# Mutating a minibinder against 7,8-dihydroneopterin aldolase

The target was 7,8-dihydroneopterin aldolase from an Acidobacteriota bacterium.

Target sequence: MGDAGLEPAFFLARPSSIESVEREAAVPGREREERITLSGIKLRPRIGVSPGERRLPQPCEADVTLWGDFQAAARADALDQTVDYSAVLARVESTANSREYNLIETLARAIARAVLEAFPVRRVEVRLRKRPASLKARIDFVEVVLEEN

Starting binder: GAAEELNKYSPEEFEKHPEILEEIFSKVEKEYGLKEQAKKLLIGFKTLLEADDPYDQKIVAAYILSEAEEAPEDLREAVKRQVERILEVKRRRQ

The predicted pose of the binder on its target:
């Protein structure tokens, strides 16, 4: 089974130690480091543990990070070999708007699963921030971070 | 204008005639050009008027005030005043 990524271009940069070089040179980890992030996605889900709050479109933001094989698309400058970020954004928005949610963890996991299922990526991370008006004087937001693979 | 009309009615009048809130926030949208903000404030006030649980009332009131923060001053003050009136009525009923 072939490595999904490109053959590594050996770096001319010198590592800090020989042990560091051996670990940094491990081939199976190359594609795991490449990612695309949709940052600051503005969402207005109906979310909260209180019935009244759940009726209200809450100000939330999400960062969605995708891991996959993006080296071939970048080298060939080929759109058909990469992930359509507009389609990813649309999937995130539709998931957030599809129902009411109690917990930000539930919404974040629903987003991660929906994106993982719809796009050819091997791992999805969601960072979801909710800014509860009732806590505005004491915190900026509550954030959940989770992954699906 | 629409801000003065929001303050014209008591919470009890809004409860008896919920269509008045819809009319007022339709005017807010037209007068201030605040389409999405007017919608959020409308659902906020409707939700607050219907809220029976004091914890729910506190959260919904905070939401309304937060969504009005960047509104023009006359609208923001009218919203604050009416939220205070509604919360006072609900406290008396406890």

All structures and effects described here were computed predictions, not laboratory measurements.

## 1. S to L at position 66

Mutating the binder's S66 to L was predicted to weaken binding greatly. The serine, on helix 5, had hydrogen bonded to K136 in a target loop, and with leucine there was no reliable bound structure. A bulkier, greasy side chain probably fitted poorly beside that lysine. The starting design was kept.

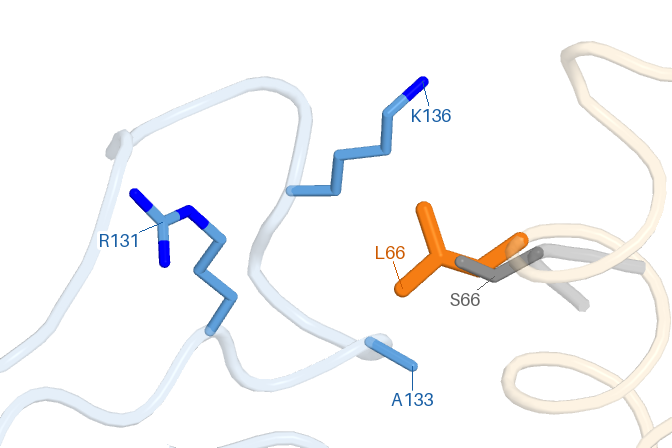
S to L at position 66 near the target's R131, A133 and K136, with the old side chain gray, the new one orange and target residues blue. In every panel, a dashed line is a polar contact in that particular model; the text counts only contacts that most of the models share.

## 2. T to E at position 47

The variant with E in place of T47 was expected to be a far weaker binder. From helix 4, the threonine had rested against the target's G52, R55 and L56. Glutamate might seem a good partner for R55, but the complex could no longer be modelled with confidence. The spot may have been too snug for a long, charged side chain, and T47 stayed.

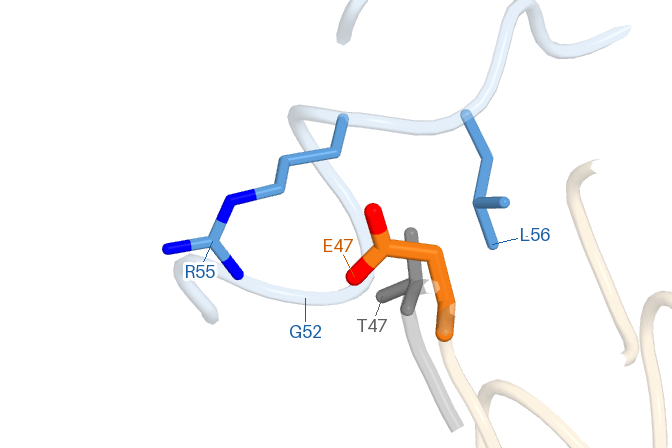
T to E at position 47, with the target's G52, R55 and L56.

## 3. Q to R at position 37

Changing Q37 to R on helix 4 was predicted to weaken binding. Neither residue made a lasting contact with the target, and the only difference was that the binder's Y55 settled against the target's S50. The contacts did not explain the decline, and the mutation was dropped.

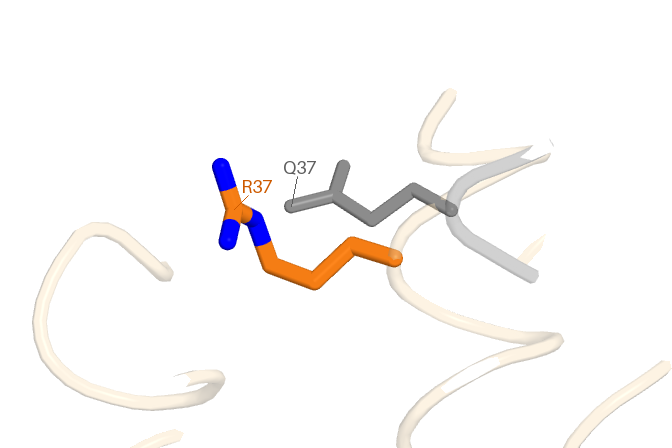
Q to R at position 37, with no target residue near enough to draw.

## 4. T to A at position 47

With T47 trimmed to A, predicted binding weakened sharply. No trustworthy pose remained, presumably because alanine was too small to cover the target's G52, R55 and L56 as threonine had. Since both a longer and a shorter residue fared badly, the position appeared to need a close fit, and threonine was retained.

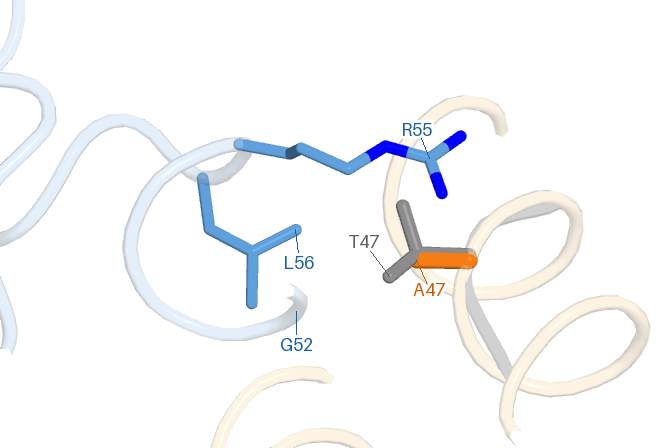
T to A at position 47, overlaid on the earlier design's pose, with the target's G52, R55 and L56.

## 5. A to E at position 62

Replacing A62 with E gave what was expected to be a weaker binder. The alanine on helix 5 had lain against the target's loop residues A133 and S134. Glutamate touched only S134, and the hydrogen bond from the binder's S66 to the target's K136 disappeared. A small side chain likely let the helix sit closer to this loop, so the starting design remained the best so far.

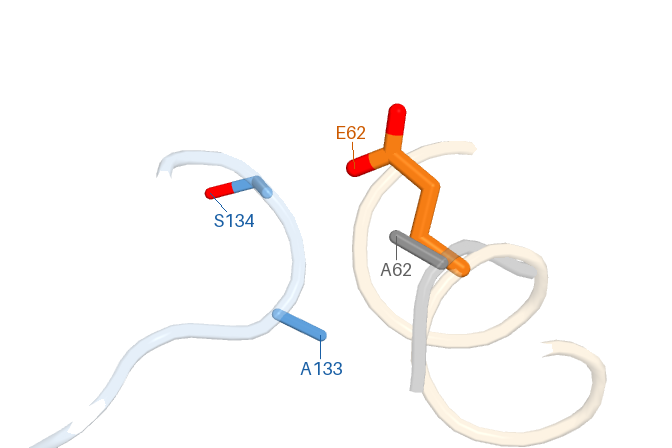
A to E at position 62, with the target's A133 and S134.

## 6. Q to E at position 37

Mutating Q37 to E was predicted to strengthen binding, and this variant became the best design so far. Like glutamine, the glutamate had no stable target contact. Long-range electrostatics was a plausible explanation, since the target site carried R44, R46, R55 and K136, and arginine at position 37 had done the opposite.

The binder's S66 also lost its hydrogen bond to K136 here. That bond was evidently dispensable, which suggested that the trouble in variant 1 came from the leucine itself.

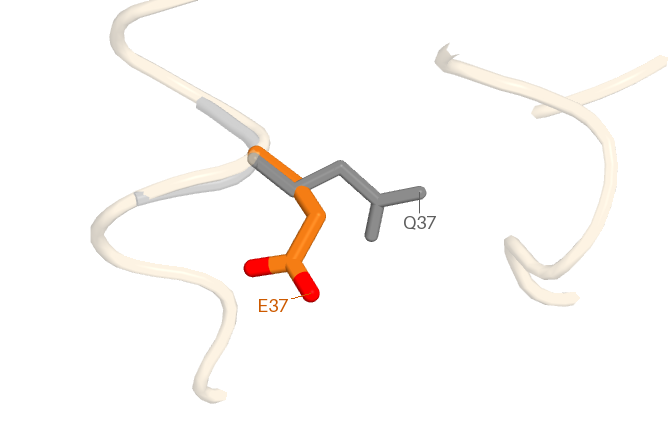
Q to E at position 37, with no target residue within drawing range.

## 7. F to L at position 14

Swapping F14 for L left predicted binding essentially unchanged. Neither side chain engaged the target from this position on helix 2, so exchanging one hydrophobic residue for another had little to act on at the interface. The mutation was not carried forward.

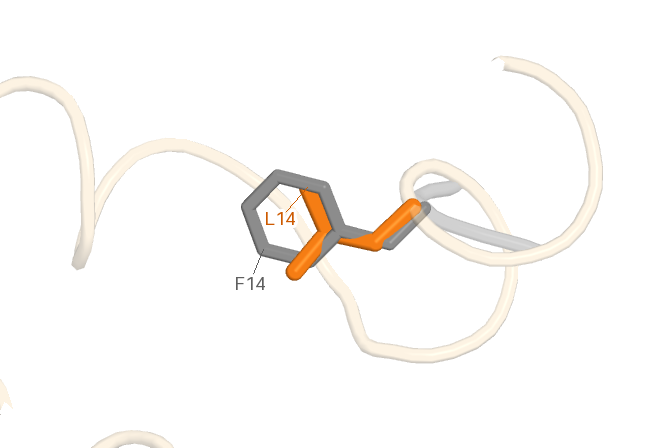
F to L at position 14, where no target residue lay close enough to show.

## 8. E to F at position 50

A much weaker binder was expected when E50 became F. The glutamate on helix 4 had formed a salt bridge with the target's R55, and the variant had no convincing placement on the target. Aromatic rings can stack on arginine, but here a ring apparently could not stand in for the charge pair. E50 was kept.

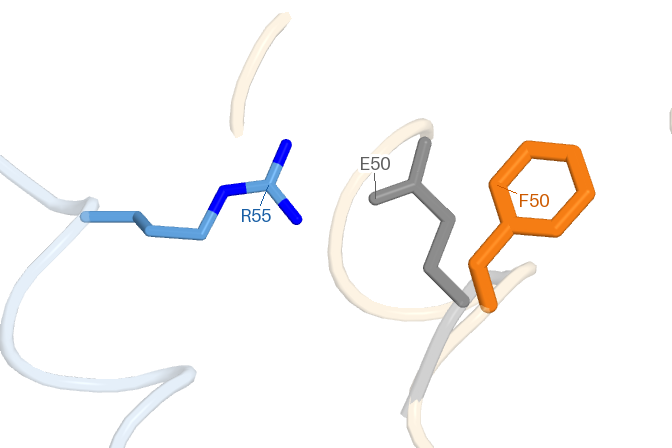
E to F at position 50, overlaid on the earlier design's pose, with the target's R55.

## 9. D to Y at position 56

Putting Y in place of D56 was predicted to weaken binding severely. From helix 5, the aspartate had hydrogen bonded to the target's S50 and to the backbone of G52 and E53. With tyrosine, the binding pose became uncertain. A short carboxylate suits the exposed backbone amides at the start of a helix, and a large ring probably could not reproduce that arrangement. The aspartate stayed.

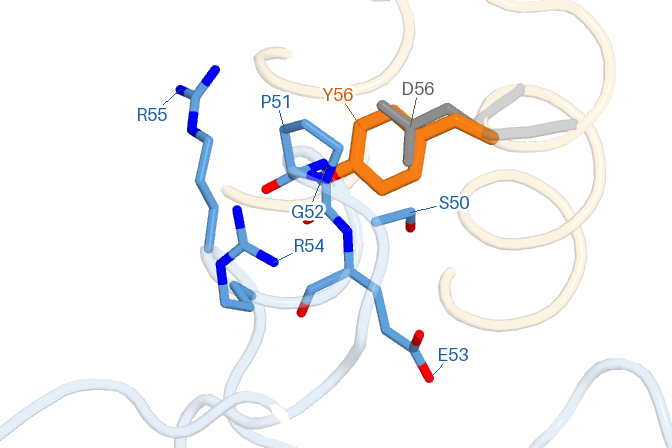
D to Y at position 56, overlaid on the earlier design's pose, with the target's S50 through R55.

## 10. A to F at position 51

The variant with F in place of the binder's A51 was expected to be a stronger binder. In the loop after helix 4, alanine had made no consistent contact, whereas phenylalanine reached the target's P51, G52 and R55. Proline and glycine offer a good resting place for a flat ring, so the gain likely came from covering unused surface.

Elsewhere, the binder's I43 met the target's P57, and the binder's D56 nestled against G52 while giving up its hydrogen bond to the E53 backbone. F51 joined E37 in the best design so far.

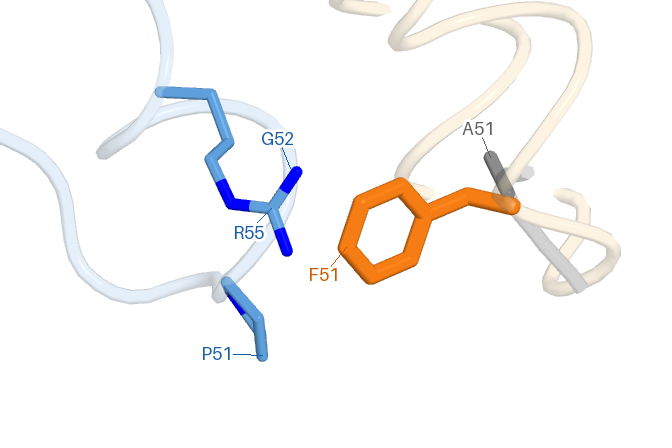
A to F at position 51, with the target's P51, G52 and R55.

## 11. E to L at position 69

Predicted binding became far weaker when E69 was changed to L. This helix 5 glutamate had made a salt bridge with the target's K136, and no dependable complex emerged with leucine. As at position 66, a greasy residue near that lysine fared poorly, here probably because it removed the lysine's charge partner. The mutation was discarded.

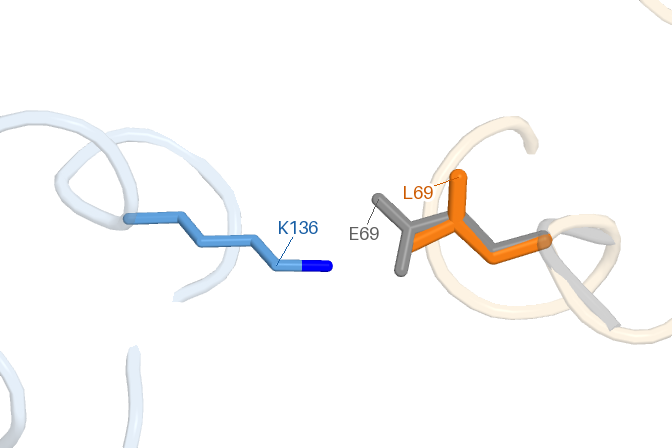
E to L at position 69, overlaid on the earlier design's pose, with the target's K136.

## 12. K to W at position 40

Mutating K40 to W was predicted to strengthen binding. The lysine on helix 4 had leaned on the target's R44, bringing like charges close together. Tryptophan kept the contact with R44 and extended it to P57. Relief of repulsion and broader packing could both have helped, and W40 was carried forward along with E37 and F51.

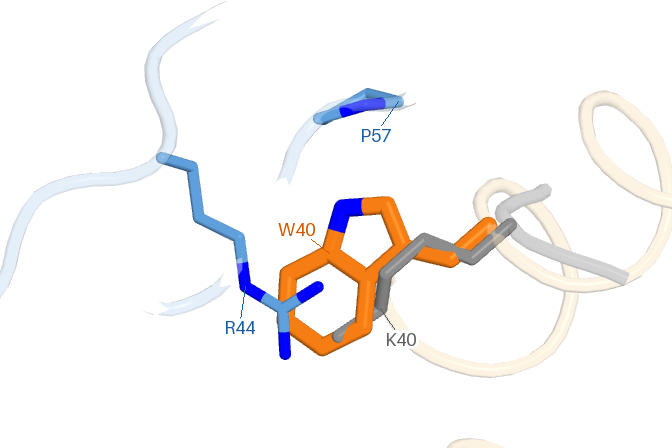
K to W at position 40, with the target's R44 and P57.

## 13. W to D at position 40

Exchanging the new W40 for D was expected to produce a weaker binder. Aspartate did form a salt bridge with the target's R44, but the ring's packing against R44 and P57 was gone. Covering that surface seemed to be worth more than an exposed charge pair, so tryptophan remained.

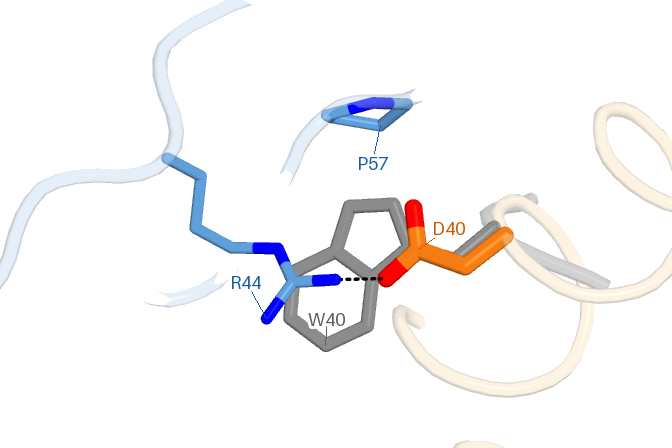
W to D at position 40, with the target's R44 and P57.

## 14. E to K at position 67

Turning E67 into K was predicted to weaken binding drastically. The glutamate on helix 5 had been salt bridged to the target's R44, and the charge reversal left no credible bound pose. Lysine most likely replaced attraction with repulsion, echoing the original K40 beside the same arginine. E67 was retained.

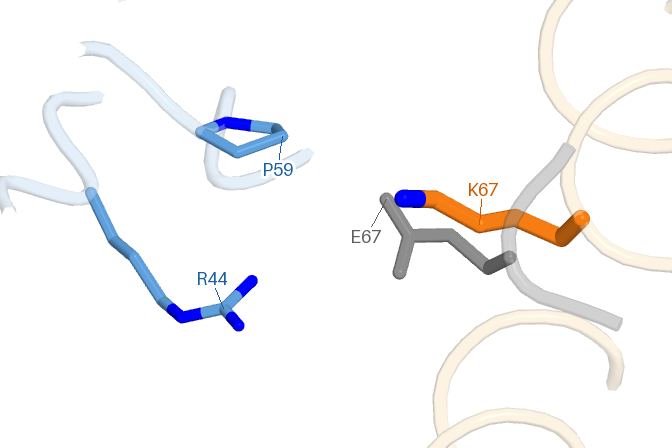
E to K at position 67, with the target's R44 and P59.

## 15. V to I at position 60

Changing V60 to I made no appreciable difference to predicted binding. Both side chains sat against the target's G52 and L56 from helix 5, although the binder's T47 lost touch with G52 in the variant. The extra methyl group seemed to be tolerated without adding anything, and valine was kept.

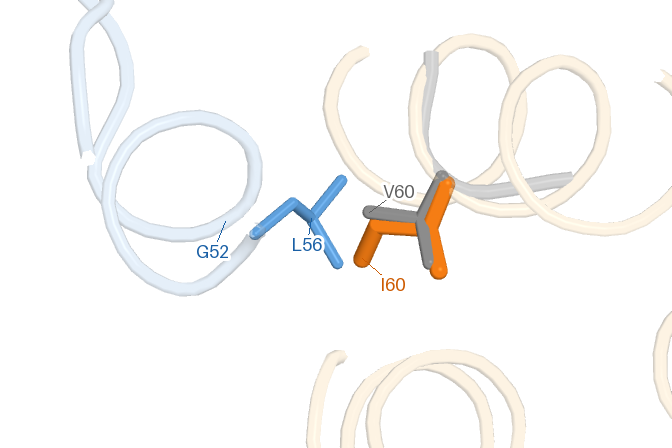
V to I at position 60, with the target's G52 and L56.

## What this target wants from a binder

The best design overall carried Q to E at position 37, K to W at position 40 and A to F at position 51. It was expected to be a far stronger binder than the starting design, and its interface was predicted with confidence.

Final binder: GAAEELNKYSPEEFEKHPEILEEIFSKVEKEYGLKEEAKWLLIGFKTLLEFDDPYDQKIVAAYILSEAEEAPEDLREAVKRQVERILEVKRRRQ

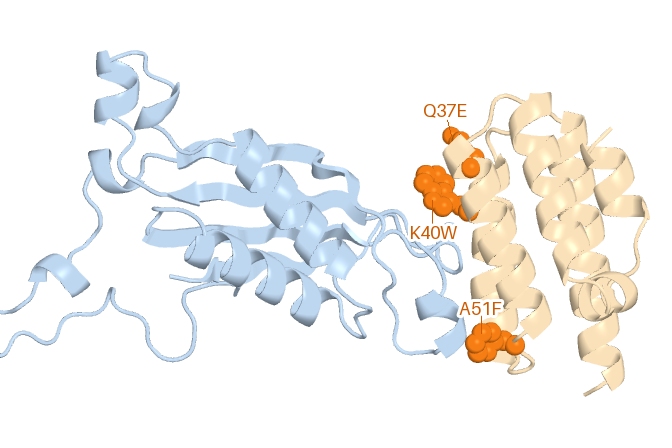
The whole final complex, with the target pale blue, the binder pale orange and side chains that differ from the start as orange spheres.

The predictions favored acidic binder residues facing the target's basic ones: E50 with R55, E67 with R44 and E69 with K136. They also favored the short D56 hydrogen bonding to the target's S50 and G52 backbone, and a negative charge at position 37, even without direct contact.

Close packing was preferred around the target's G52 and L56, supplied by threonine at binder position 47 and valine or isoleucine at 60. Large aromatics were favored where they could cover proline and arginine, with W40 on the target's R44 and P57, and F51 on its P51, G52 and R55. The binder's Y63 lay against the target's L56, P57 and Q58 and hydrogen bonded to the P57 backbone, while I43, Y55 and I59 added packing, though none of these was mutated.

The predictions argued against positive charge at binder positions 37, 40 and 67, against larger residues in place of A62 or S66, and against trading the salt bridges or D56 for hydrophobic side chains. Adding acid was no general remedy either, since it weakened predicted binding at positions 40, 47 and 62, where it displaced a residue that already packed against the target.